# Replacements in a minibinder against ferrous iron transport protein A

The target was ferrous iron transport protein A from Psychromonas.

Target sequence: MFLSDLKVGDSAYIINMSNMDVAIRKKLLNLGFLPNAKVDLLCVAPLGDPLAVVCANNRIALRKSLAQFILVKAEK

Starting binder, the first template: GPSGDIQRHEIPEADLRRAVRRGADPESVQRLFFYAGMLASLMRQGELAPVTVRAFREARRRLRRAGVDVRSIRP

All structures and binding effects were predicted by computation; none was measured experimentally.

## Q7->E + H9->Y + Q45->R

Binder Q7 formed a backbone hydrogen bond with target A61, H9 had no steady contact, and Q45 hydrogen-bonded to target R63. Introducing these replacements left predicted affinity about the same, and the template was retained. E7 kept its bond, Y9 added a backbone bond to target R59, and R45 placed positive charge near R63. Gain and repulsion may have cancelled.

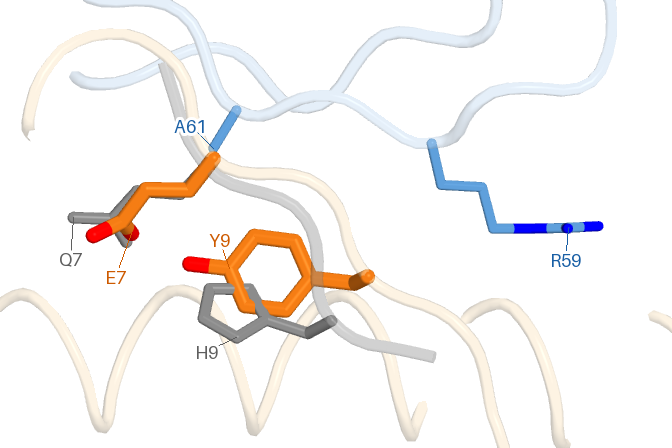
Q7->E + H9->Y with target R59 and A61, showing old side chains in gray, new ones in orange and target residues in blue. In every panel, a dashed line is a polar contact in that particular model; the text counts only contacts that most of the models share.

## G4->S + Q45->R + V51->E

Binder G4 lacked steady contacts, Q45 bonded to target R63, and V51 rested against target P46 and L47. Predicted binding became neither clearly stronger nor weaker, so the template stood. S4 remained unengaged, R45 approached R63, and E51 still met L47, suggesting tolerance of charge there.

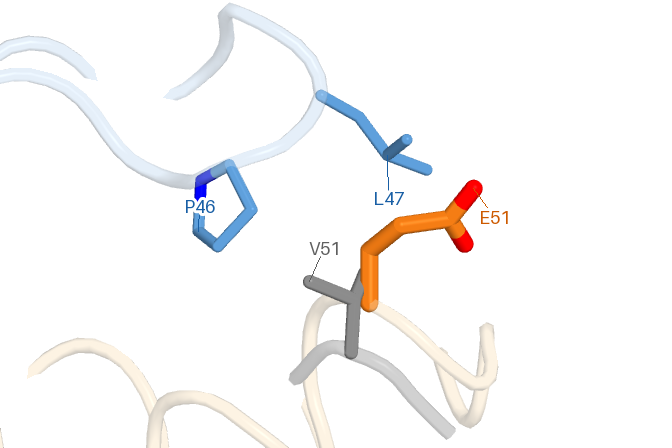
V51->E with target P46 and L47.

## R8->G + L39->V + E47->D

Binder R8 lay against target L31 and I60 and hydrogen-bonded to N58; L39 contacted target A45, and E47 grazed target D49 and R63. Versus the template, the variant was predicted to bind far worse. It could not be placed reliably. Glycine may have both removed packing and loosened the binder's strand.

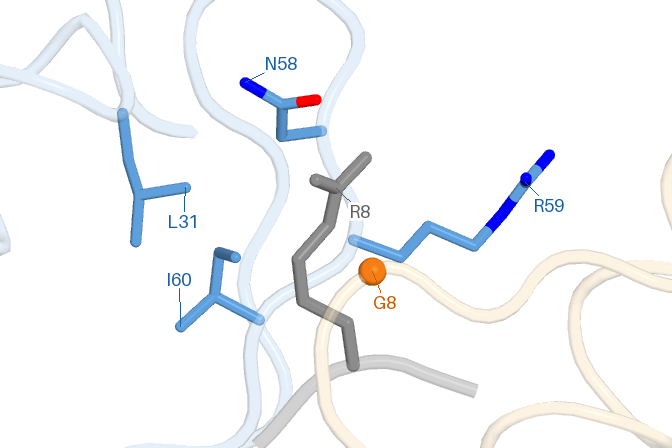
R8->G, superimposed on the template's pose, with target L31, N58, R59 and I60.

## D5->S + Q30->G + Q45->N + T52->R

Binder D5 and Q45 bonded to target R63, Q30 bonded to target R59, and T52 brushed target P46 and L47. The replacements produced much weaker predicted binding. No dependable complex emerged; lost polar contacts or a helix destabilized by glycine could have contributed.

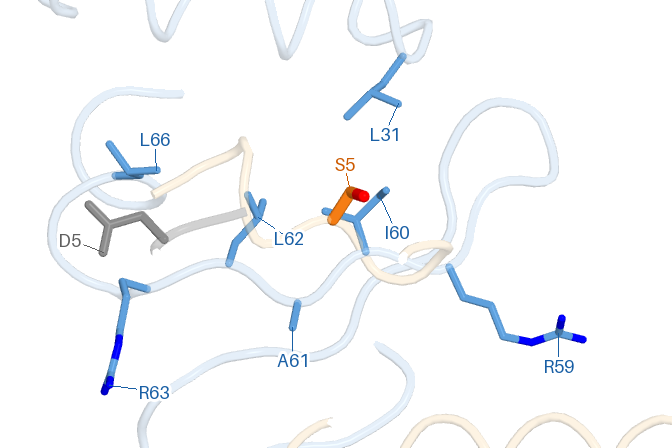
D5->S, superimposed on the template's pose, with target residues including R63 and L66.

## G4->S + Q7->E + G37->M + V51->E

Binder G4 and G37 had no steady contacts, Q7 paired with target A61, and V51 met target P46 and L47. Together, the replacements favored predicted binding, and this variant became the template. E7 kept the backbone bond, E51 made only marginal contact, and S4 and M37 made no steady contact, leaving the gain unexplained. Methionine might have stabilized the second helix, but it was not tested alone.

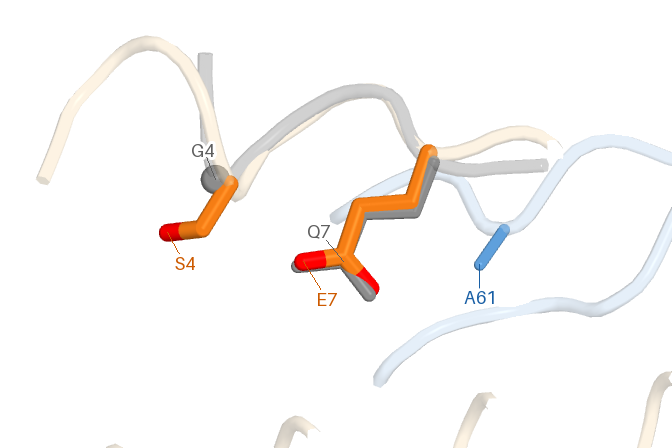
Q7->E + G4->S with target A61.

## E7->F + L42->E + E51->K

In the new template, E7 paired with target A61, L42 sat against target P50, and E51 skimmed target P46 and L47. Introducing these replacements sharply lowered predicted affinity. The binder's position became uncertain, possibly because glutamate suited the nonpolar P50 ring poorly.

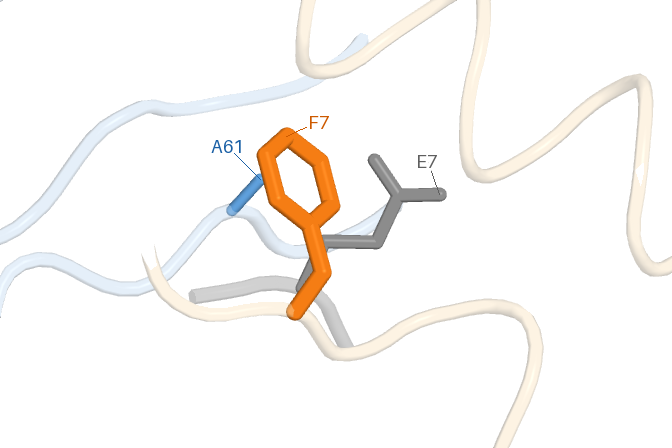
E7->F with target A61.

## I6->V + E7->Y + H9->F + E47->N

Binder I6 contacted target K27, L28 and L66, E7 paired with target A61, H9 grazed target R59, and E47 formed a salt bridge with target R63. The expected effect was much weaker binding. V6 exchanged L66 for target L62, Y7 added packing against A61, F9 stayed marginal, and N47 disengaged. The lost bridge and smaller side chain at position 6 plausibly outweighed the added packing.

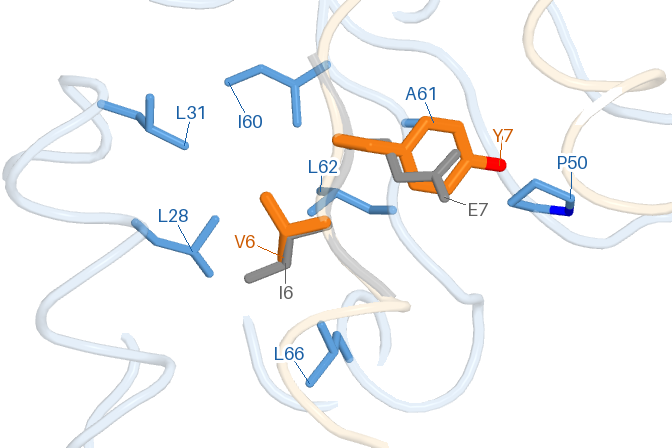
I6->V + E7->Y with target residues including L28, A61, L62 and L66.

## E7->Q + H9->F + Q45->E + E51->A

Binder E7 and Q45 bonded to target A61 and R63, respectively, while H9 and E51 made only glancing contacts. Versus the template, modelled binding was far worse. Q7 kept the backbone bond and F9 and A51 remained peripheral, but E45 scarcely reached R63 despite its complementary charge. Losing that hydrogen bond may have contributed, although earlier R45 variants had tolerated its absence.

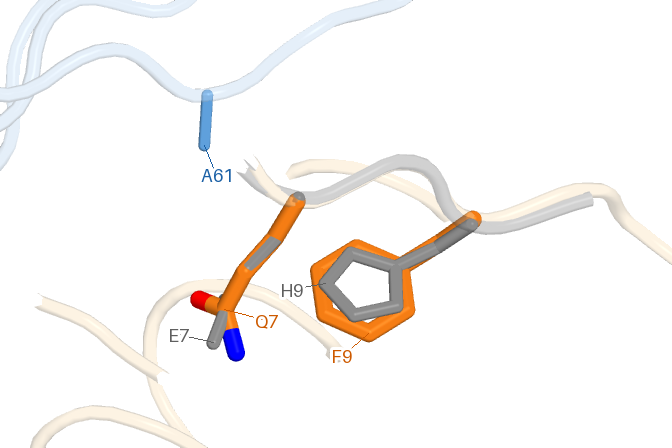
E7->Q + H9->F with target A61.

## R8->Q + Q30->W + T52->L + A55->I

Binder R8 engaged target N58 and I60, Q30 lightly touched target R59, and T52 and A55 bordered the target's P46 loop. The combination produced far weaker computed binding. No reliable arrangement was found, perhaps reflecting the loss of arginine or crowding by the larger side chains.

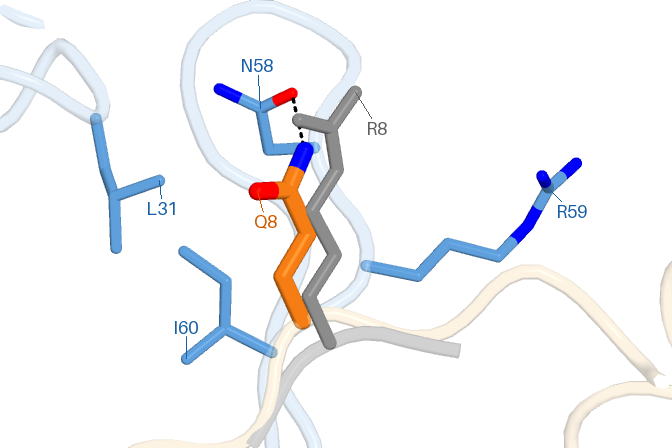
R8->Q with target L31, N58, R59 and I60.

## D5->N + E27->L + L42->F

Binder D5, in a loop, bonded to the backbone of target R63 and contacted L66; E27 brushed target R59, and L42 met target P50. These replacements strongly disfavored predicted binding. N5 lost the bond and L66, L27 had no steady contact, and F42 spread across target D49, P50 and R63. Broader packing apparently could not offset the loosened loop.

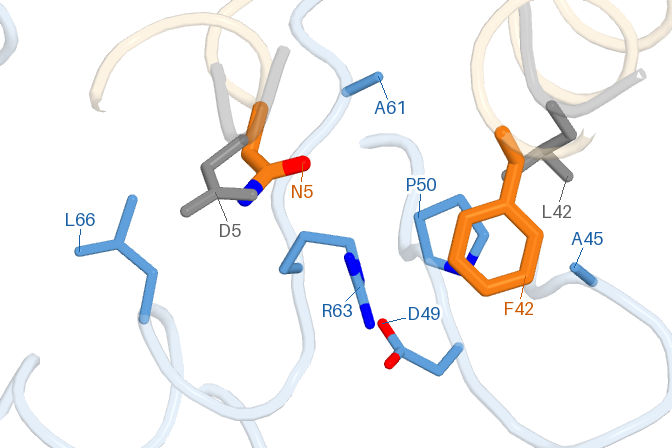
D5->N + L42->F with target residues including D49, P50, R63 and L66.

## D5->A + Q30->E + L42->V

Binder D5 engaged target R63 and L66, Q30 grazed target R59, and L42 contacted target P50. Introducing the replacements greatly reduced predicted affinity. A5 kept the backbone bond but lost L66, and V42 no longer reached P50. These losses probably outweighed a new salt bridge from E30 to R59.

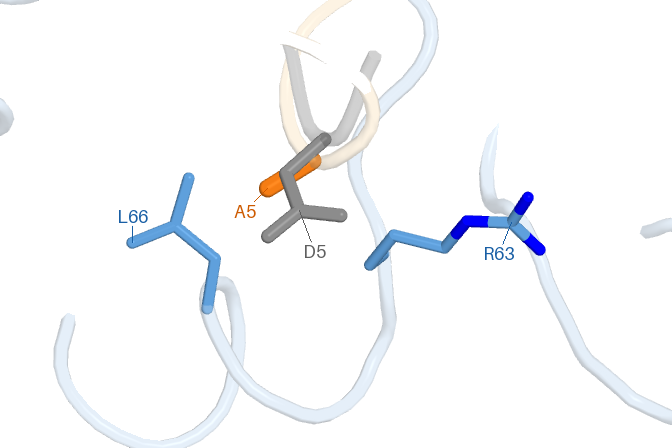
D5->A with target R63 and L66.

## E7->M + R8->T + F34->W

Binder E7 paired with target A61, R8 engaged target N58 and I60, and F34 covered target A52, R59, I60 and A61. Binding was expected to become much weaker. M7 touched A61 without the backbone bond, T8 only grazed R59, and W34 lay against target L42, V54 and R59. Disrupted strand pairing was a plausible cause, despite a new salt bridge from binder E10 to R59.

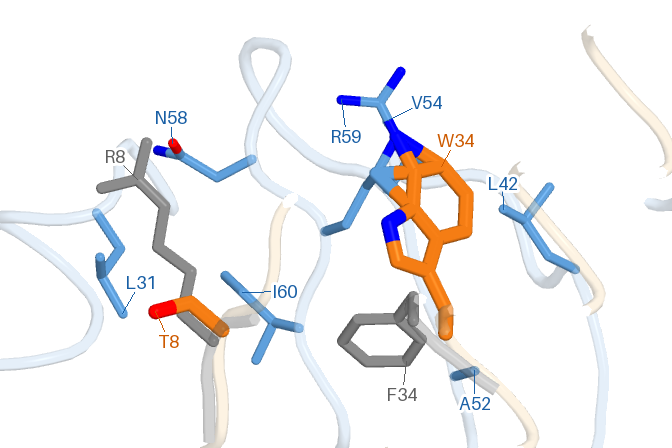
F34->W + R8->T with target residues including L42, V54, N58 and R59.

## E7->F + R8->K + Y35->R

Binder E7 and R8 bonded to target A61 and N58, respectively, and Y35 rested on target C43. The variant was predicted to bind far worse than the template. F7 preserved its bond, K8 packed against N58 without bonding, and R35 traded C43 for a hydrogen bond to the backbone of target V44. Positive charge alone may not have sufficed at position 8.

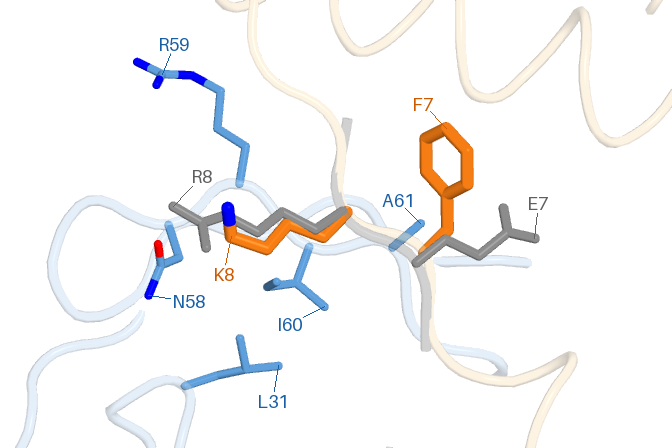
R8->K + E7->F with target residues including L31, N58, I60 and A61.

## I6->W + M38->R + L39->D + A49->E

Binder I6 contacted target K27, L28 and L66, while binder M38, L39 and A49 lined the target loop from A45 to P50. The replacements produced much weaker modelled binding. The complex was poorly defined, probably because charges faced nonpolar surface or tryptophan crowded the site of I6.

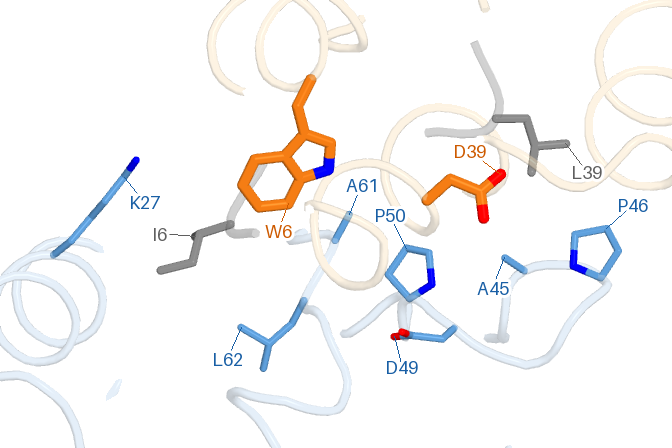
I6->W + L39->D, superimposed on the template's pose, with target residues including K27, A45 and P46.

## D5->V + Q30->Y + L42->V + E51->Q

Binder D5 engaged target R63 and L66, L42 met target P50, and Q30 and E51 were marginal. This set strongly disfavored computed binding. No trustworthy placement resulted, but the decline echoed the earlier variants that altered positions 5 and 42 together.

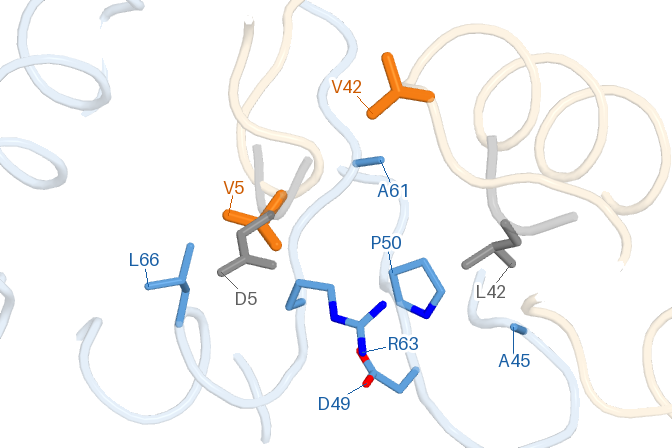
D5->V + L42->V with target residues including P50, R63 and L66.

## Q30->D + F34->E + Q45->A

Binder Q30 brushed target R59, F34 covered the target strands around A52 and I60, and Q45 bonded to target R63. Introducing these replacements lowered predicted affinity substantially. The binding geometry was unresolved; burying glutamate against largely nonpolar strands may have been costly.

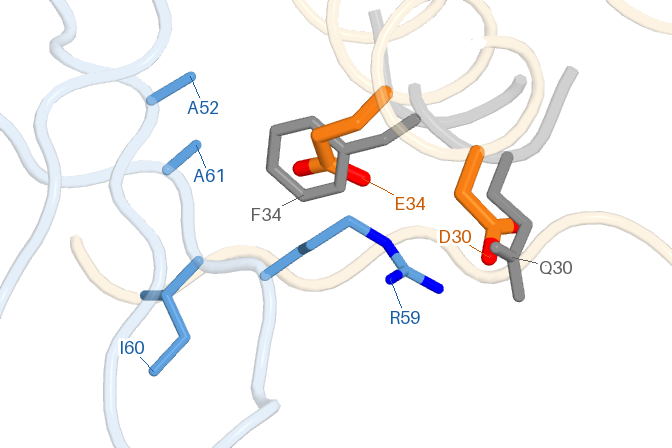
F34->E + Q30->D with target A52, R59, I60 and A61.

## H9->Y + F34->V + Q45->R

Binder H9 grazed target R59, F34 covered target A52 and R59 through A61, and Q45 bonded to target R63. The predicted effect was much stronger binding, and this variant became the template. Y9 formed a backbone bond with R59, V34 contacted target L42 and R59, and R45 sat near the like-charged R63. Binder I6, M38 and A55 gained contacts with target L62, L51 and P46, respectively. Because Y9 and R45 had appeared together in a neutral variant, the smaller valine may have allowed a closer fit, although the template also differed.

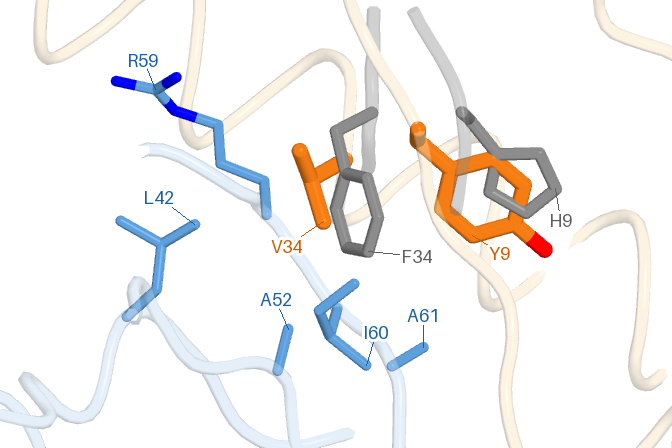
F34->V + H9->Y with target L42, A52, R59, I60 and A61.

## Final design and target preferences

The best design carried G4->S + Q7->E + H9->Y + F34->V + G37->M + Q45->R + V51->E. It had a confidently modelled interface and was predicted to bind far better than the starting binder.

Final sequence: GPSSDIERYEIPEADLRRAVRRGADPESVQRLFVYAMMLASLMRRGELAPETVRAFREARRRLRRAGVDVRSIRP

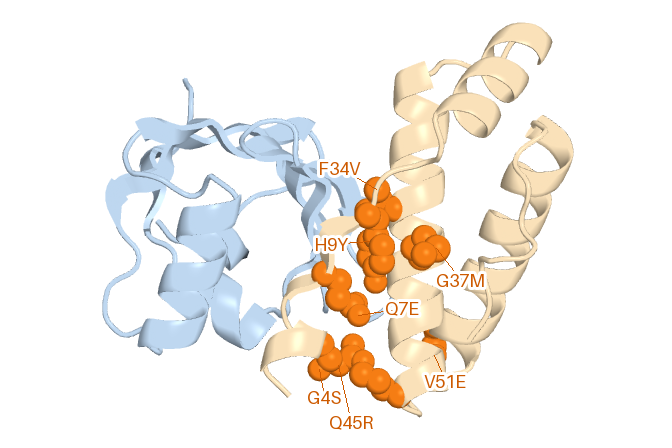
The final complex, with the target pale blue, the binder pale orange and side chains differing from the start as orange spheres.

The predictions favored backbone pairing of binder D5, E7 and Y9 with target R63, A61 and R59, supported by aliphatic I6 against the target's helices and long R8 against target I60. On the binder's second helix, they favored a compact nonpolar residue at 34, aromatic Y35, and hydrophobic M38, L39 and L42 along the target's A45 to P50 loop. Polar Q30 and acidic E47 on the binder partnered target R59 and R63.

Disfavored variants put charge at binder positions 34, 38, 39 or 42, or replaced D5, I6, R8 or E47; added salt bridges or aromatic packing did not rescue them. Since replacements always came in groups, these preferences for individual positions remained inferences.